# Editing a minibinder against a Rhodococcus copper-binding protein

The target is a copper-binding protein of the plastocyanin/azurin family from Rhodococcus, possibly a single domain of it.

Target sequence: MRALGATIATGLLVASVLAGTAGPAQARTKVVEINNMAFWPSTARILMGDTVTWEFTDEGVEHNVTATARATSQDNFASETMSEGDFSHTFMRQGTYPYVCTLHPQMGGTVIVR

Starting minibinder, 86 residues: QSRAALARLRGRFVAILERVARRYPEARPRVDAFIRESSRILSEPGGFERLQREFPAVARALQAFDPDDPDDEEDLEELLEALRAL

Here is the predicted structure of the unmutated complex.
Amino acid sequence: MRALGATIATGLLVASVLAGTAGPAQARTKVVEINNMAFWPSTARILMGDTVTWEFTDEGVEHNVTATARATSQDNFASETMSEGDFSHTFMRQGTYPYVCTLHPQMGGTVIVR
Amino acid sequence: QSRAALARLRGRFVAILERVARRYPEARPRVDAFIRESSRILSEPGGFERLQREFPAVARALQAFDPDDPDDEEDLEELLEALRAL
């Protein structure tokens, strides 16, 4: 008699309907555009495990994406200085991550990871 | 600021501001007035910088707004409050 699996299978079926199907929410990519001497949106709200991709679309103008001094070493990110292309970073820890373009002091943004 | 980049920015702002008017119908006249003013400002080179100087709270709220984020209620409320303060 194989009674062992019946009780566990019932619990697993209920759990898989409730938790399993909700749990595999896919990691997403949030796009931030760089144009008009600014980041769009200036505040990106993402979930832990998501990636932010900065697209350099400010034609002919060089920018960068540089985490500011309060970022930890694990969450320290910096792009090359670029005028086209993109730069991506995957955020694995909750927190608030301010960044700037070091070439343009008024140009900044924030990633909020929850 | 190129004309194409400014036109894209105008479209972005109109889309966000329309969402405010849909969520808060009582704000429709104020939203429509601001759409007209901001679109005029964004028709000139340096328009976004000028918008930031003339309407700093609204410009901050518009720049922070992520139209692709479905959880937008706090952002809509902040933008509405900034518009009401004009």

The site on the target combines strand residues K30, E33, N35, A38, F39, W40, T43, R45, G108 and R114 with loop residues N36, M37, P41, S42, T57, E59 and Q106.

Nothing here is measured: structures are predicted, and each effect is judged from the computed interface. Each design is made from, and compared with, the best so far, called the parent sequence. Residues belong to the binder unless marked as the target's.

## Design 1: R12N and F48E

R12N with F48E is predicted to diminish binding sharply. In the parent sequence, R12 on helix 1 and F48 on helix 3 both rest against target W40. A short amide and a carboxylate probably cover that indole ring poorly, but the variant cannot be placed reliably, so its contacts are unknown.

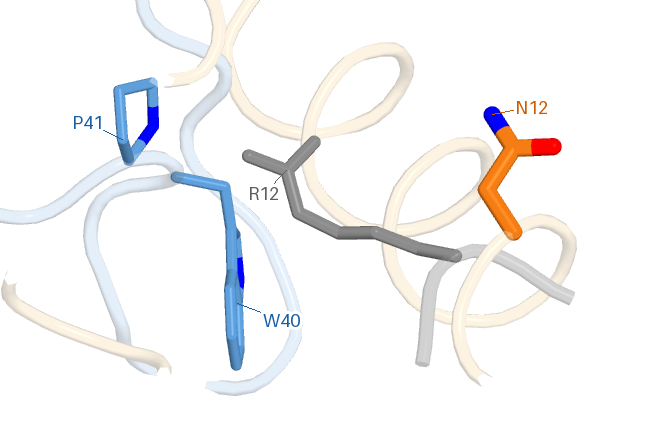
R12N overlaid on the parent's pose near target W40 and P41, with the old side chain gray, the new one orange and target residues blue. Dashes in these pictures mark polar contacts in a single prediction; the description keeps to bonds found in a majority of the models.

## Design 2: L6H and A64T

L6H and A64T bring a large predicted loss. On helix 1, H6 turns a glancing contact with target N36 into a hydrogen bond. On helix 4, the backbone hydrogen bond from A64 to target S42 disappears, and T64 only grazes target P41, S42 and T43. R8 gains a salt bridge to target E33, while D75 loses its bridge to target R45. The branched threonine may hinder close backbone approach, though neither edit is tested alone.

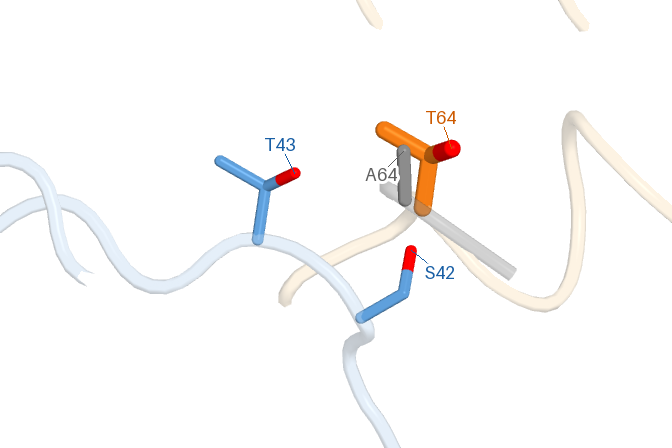
A64T beside target S42 and T43.

## Design 3: R8V and D75N

Predicted binding is reduced by R8V and D75N. R8 on helix 1 lightly brushes target E33, N35 and T57, and D75 on helix 5 forms a salt bridge with target R45. Neither neutral replacement keeps a stable contact, so weaker charge pairing is a plausible cause.

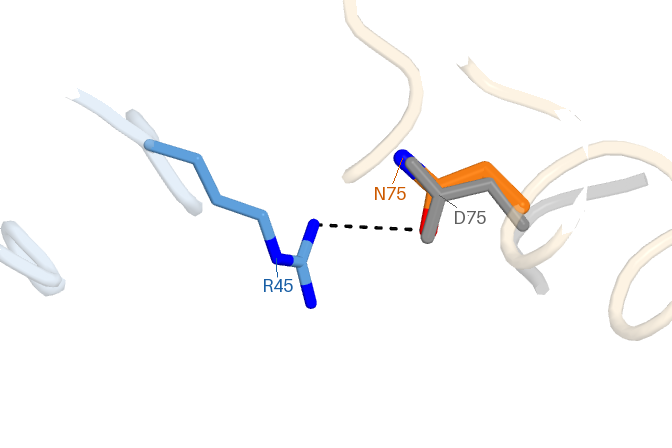
D75N beside target R45.

## Design 4: F55H and D72N

Together, F55H and D72N are predicted to boost binding. Both are loop positions without a lasting target contact before or after, so the contacts do not explain the gain. Both edits enter the parent sequence.

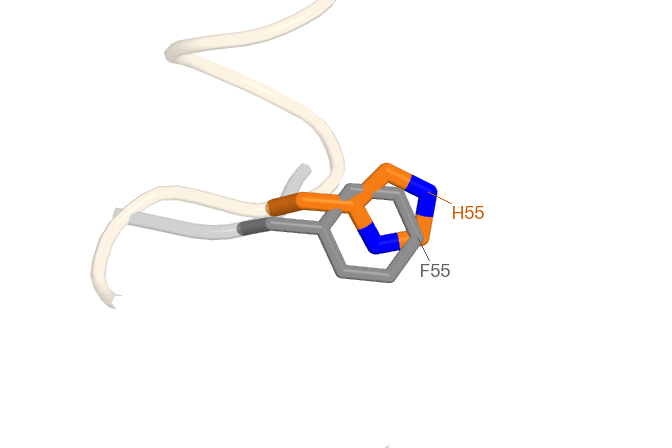
F55H, with no target residue near enough to draw.

## Design 5: L6Q and R12V

With L6Q and R12V, predicted binding is greatly reduced. Q6 skims target N36 much as leucine does. V12 gives up arginine's contact with target W40, and D66 no longer lies against target K30. Valine is probably too short to reach the indole from this point on helix 1.

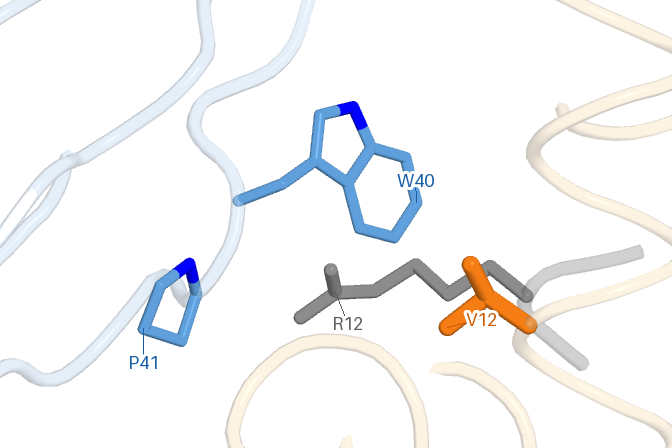
R12V near target W40 and P41.

## Design 6: L9I and A59K

A large predicted loss follows L9I and A59K. On helix 1, I9 still sits against target N36 and W40. On helix 4, K59 just reaches target W40, which alanine does not. Target N36 loses its contact with Q1 and its hydrogen bond to the A5 backbone. Isoleucine's branching may shift helix 1, or lysine may be an awkward neighbor for the ring.

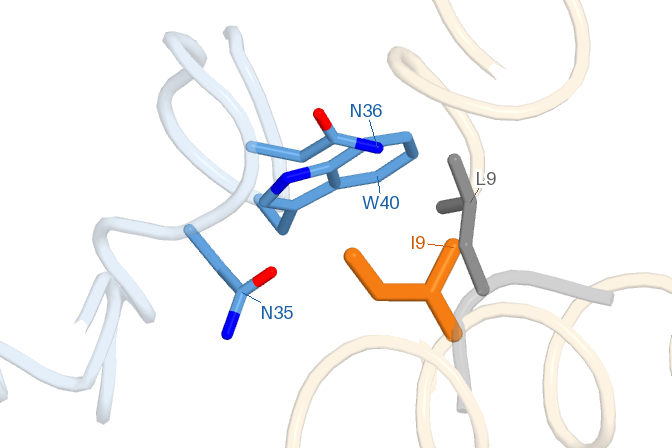
L9I with target N35, N36 and W40.

## Design 7: F13L and D75P

F13L and D75P leave predicted binding essentially unchanged. L13 on helix 1 meets target W40 as phenylalanine does, suggesting that an aliphatic side chain can serve here. P75 drops the salt bridge to target R45. D68 gains a bridge to target K30 as D66 loses its packing there, and A64 loses its hydrogen bond to target S42. Neither edit is kept.

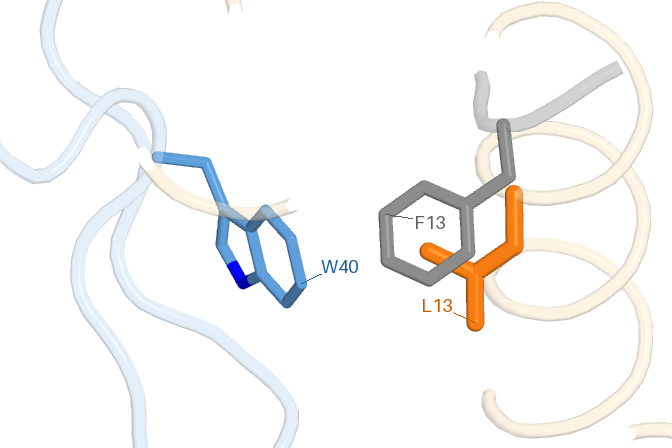
F13L beside target W40.

## Design 8: Q52R and E81A

Q52R and E81A give a predicted gain. Q52 on helix 3 has no persistent target contact, whereas the longer arginine lightly touches target M37, A38 and Q106. Position 81 on helix 5 stays out of the interface. The added reach may help, as may the binder's more positive charge. Both edits are carried forward.

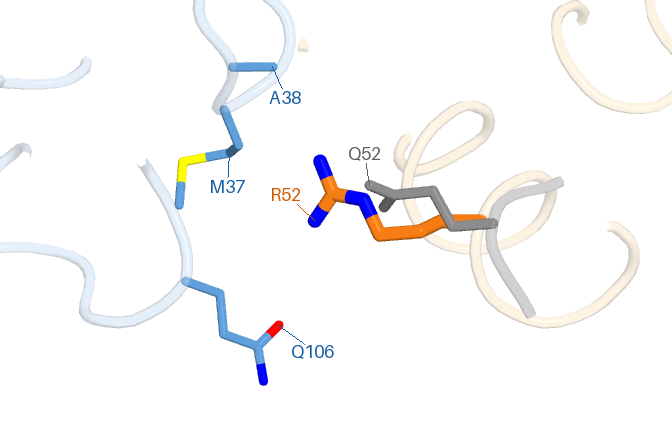
Q52R with target M37, A38 and Q106.

## Design 9: L9W and Q63L

L9W and Q63L are predicted to diminish binding greatly. W9 keeps leucine's partners, spreads onto target E33, N35 and A38, and hydrogen bonds to target E33. On helix 4, L63 retains contact with target W40 and backbone bonding to target S42, but cannot make glutamine's hydrogen bond to the target F39 backbone.

F48 moves from target W40 to target N36, A5 loses its bond to target N36, and R52 gains one to the target M37 backbone. The bulky tryptophan may win its contacts by displacing more useful ones.

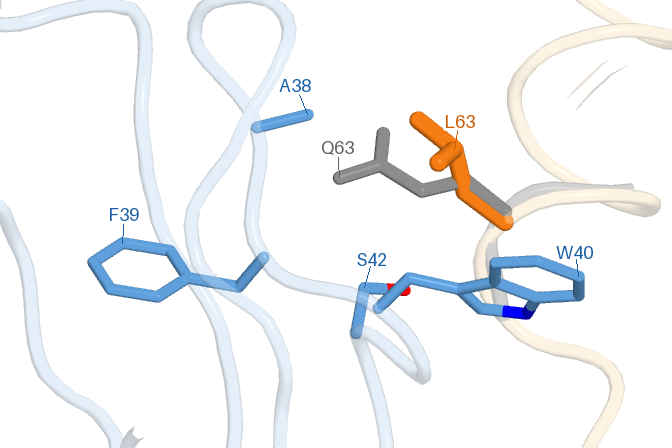
Q63L near target A38, F39, W40 and S42, with the old binder overlaid on the new pose.

## Design 10: Q63T and D71Y

Predicted binding holds about level with Q63T and D71Y. T63 keeps contact with target W40 and the backbone-to-backbone bond with target S42, but loses the bond to target F39, which therefore seems dispensable. In a loop, Y71 gives up aspartate's faint contact with target R114. The A5 bond to target N36 and the F48 contact with target A38 also go. The parent sequence stays as it is.

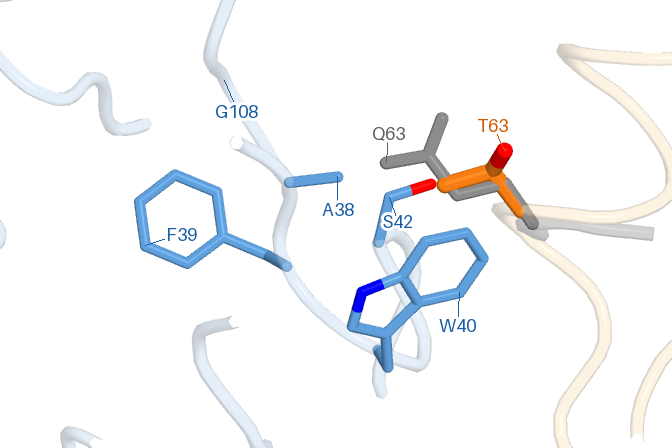
Q63T with target A38, F39, W40, S42 and G108.

## Design 11: R12Q and Q63K

The pair R12Q and Q63K produces a large predicted loss. Both original residues lie against target W40, and Q63 also hydrogen bonds to target F39 and S42. The variant has no trustworthy placement, so it is only an inference that shortening one side chain and charging the other disrupts this patch.

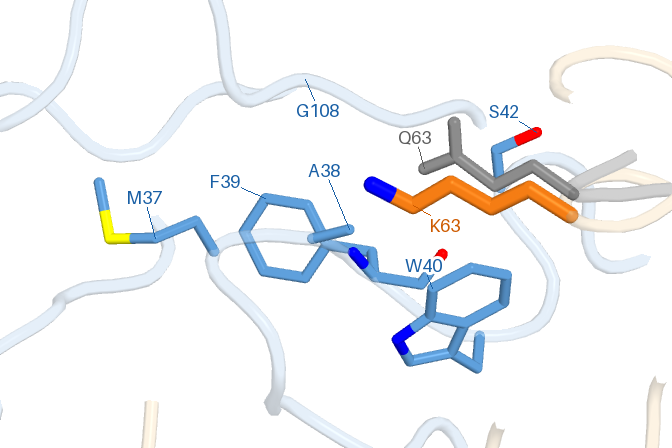
Q63K overlaid on the parent's pose, near target F39, W40 and S42.

## Design 12: L9I and R52F

L9I combined with R52F is predicted to diminish binding. I9 again retains target N36 and W40, and again the A5 bond to target N36 disappears, consistent with a shifted helix 1. F52 lacks arginine's light contacts with target M37, A38 and Q106. New salt bridges, from D69 to target K30 and from E74 to target R45, apparently do not compensate.

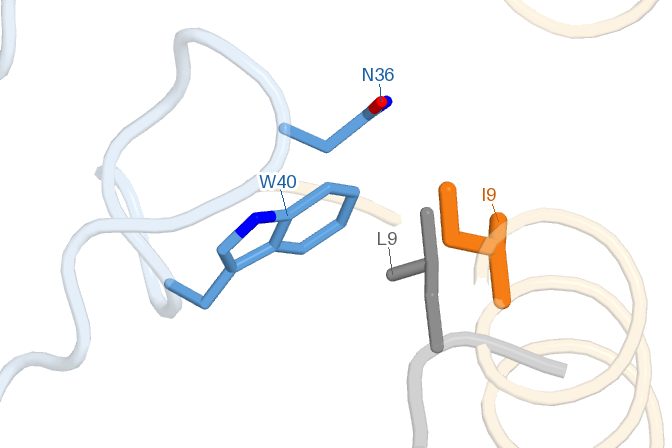
L9I beside target N36 and W40.

## Design 13: L6G and L9V

Predicted binding is much reduced with L6G and L9V. G6 loses a marginal contact with target N36, while V9 still meets target N36 and W40. The contacts change too little to explain this, but glycine may loosen the helix, and valine may fill the space less well than leucine.

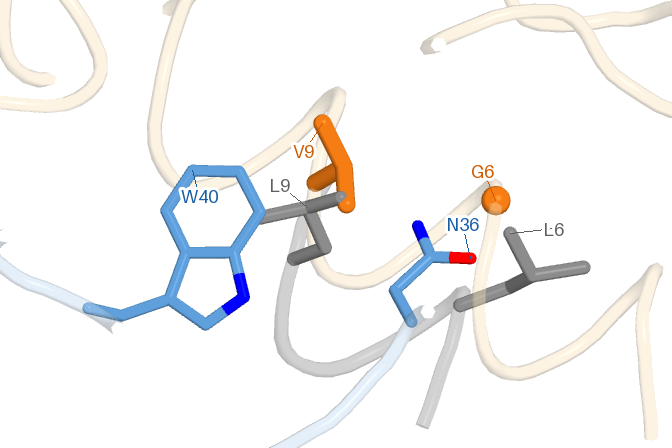
L9V and L6G with target N36 and W40.

## Design 14: R3P and A5S

With R3P and A5S, predicted binding is improved. A5 hydrogen bonds to target N36 through its backbone, whereas S5 offers a hydroxyl, a good small partner for that amide. Position 3 makes no regular target contact either way, though proline may suit the start of helix 1. Their contributions cannot be separated, and both join the parent sequence.

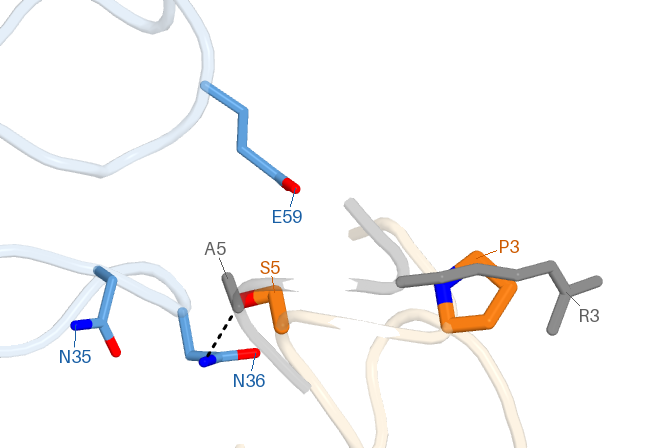
A5S and R3P near target N35, N36 and E59.

## Design 15: F48D and E49P

F48D and E49P lead to a large predicted loss. F48 covers target A38 and W40, but D48 hydrogen bonds to target N36 instead. P49 loses glutamate's slight contacts with target N36 and M37. S5 gains bonds to target N35 and D58, while A64 loses its bond to target S42. Polar contacts seem a poor substitute for aromatic packing, and proline may also disturb helix 3.

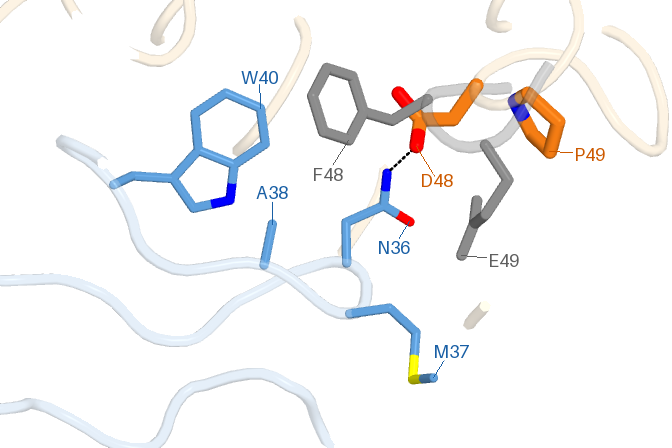
F48D and E49P with target N36, M37, A38 and W40.

## Design 16: L9N and D66A

L9N plus D66A is predicted to diminish binding steeply. N9 trades leucine's packing against target N36 and W40 for a hydrogen bond to target N35. Loop residue A66 still touches target P41 but loses the salt bridge to target K30, which D68 takes over.

Q1 gains a bond to target N36 and R12 a bridge to target E33, while S5, F48 and A64 lose links to target N36, A38 and S42, respectively. Losing nonpolar cover on the indole may drive this rearrangement.

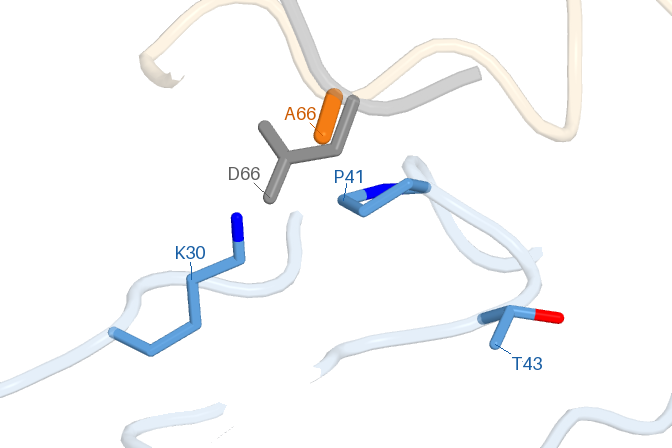
D66A near target K30, P41 and T43.

## Design 17: R52V and D71E

The result of R52V and D71E is a large predicted loss. V52 no longer reaches target M37, A38 or Q106, and F48 loses contact with target A38. E71 grazes target R114 just as aspartate does. This points tentatively to position 52, although the contact changes are modest for so large an effect.

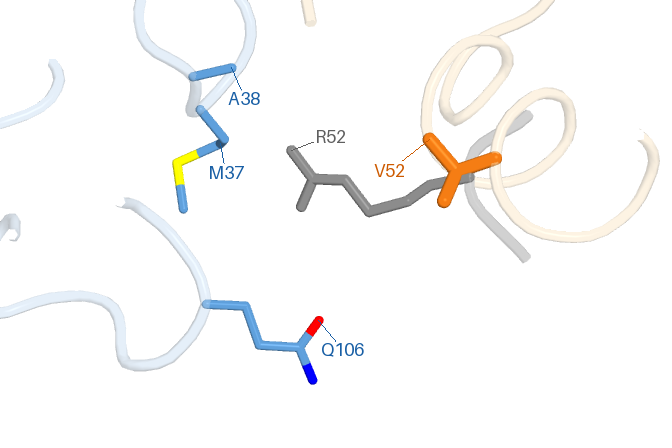
R52V with target M37, A38 and Q106.

## The resulting sequence

Design 14 is the best overall, with predicted binding greatly improved over the start. It carries R3P, A5S, Q52R, F55H, D72N and E81A.

Final sequence: QSPASLARLRGRFVAILERVARRYPEARPRVDAFIRESSRILSEPGGFERLRREHPAVARALQAFDPDDPDNEEDLEELLAALRAL

Its interface is predicted with confidence. L9, R12, F13, F48 and Q63 surround target W40, while Q1, S5 and L9 meet target N36. Q63 and A64 hydrogen bond to target S42, and S2 to target E59. Salt bridges join R8 to target E33, D66 to target K30, and D69 and D75 to target R45.

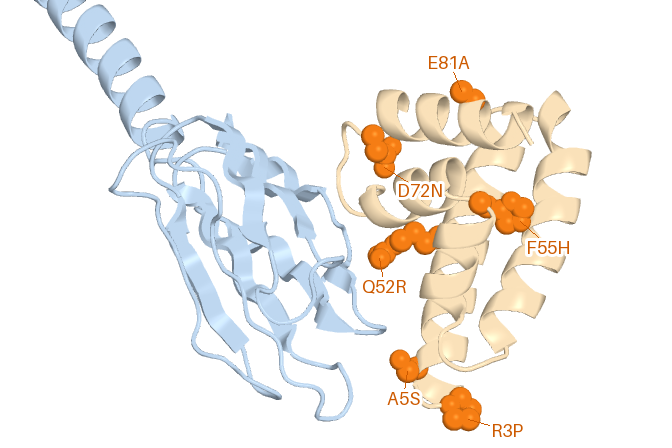
The final complex, with the target pale blue, the binder pale orange and side chains that differ from the start as orange spheres.

## What this target wants from a binder

The predictions favor enclosing target W40 with nonpolar surface and long side chains: leucine at 9, arginine at 12 and phenylalanine at 48. Every design replacing one of these shows a predicted loss, though edits always come in pairs, so individual roles remain inferences. Position 13 appears to accept phenylalanine or leucine. Position 63 appears to accept a neutral polar residue, glutamine or threonine, with its backbone paired to target S42.

Around that core, the favored designs have serine at 5 for target N36, arginine at 52 reaching toward target M37, A38 and Q106, and a small alanine at 64. Acidic residues face target K30 and R45, although the D75 bridge can be lost without a clear predicted cost.

The predictions argue against short polar residues at 9, 12 or 48, against beta-branched or oversized side chains at 9, and against hydrophobic replacements for R52. In these designs, extra hydrogen bonds and salt bridges at the rim do not make up for disturbed packing around target W40.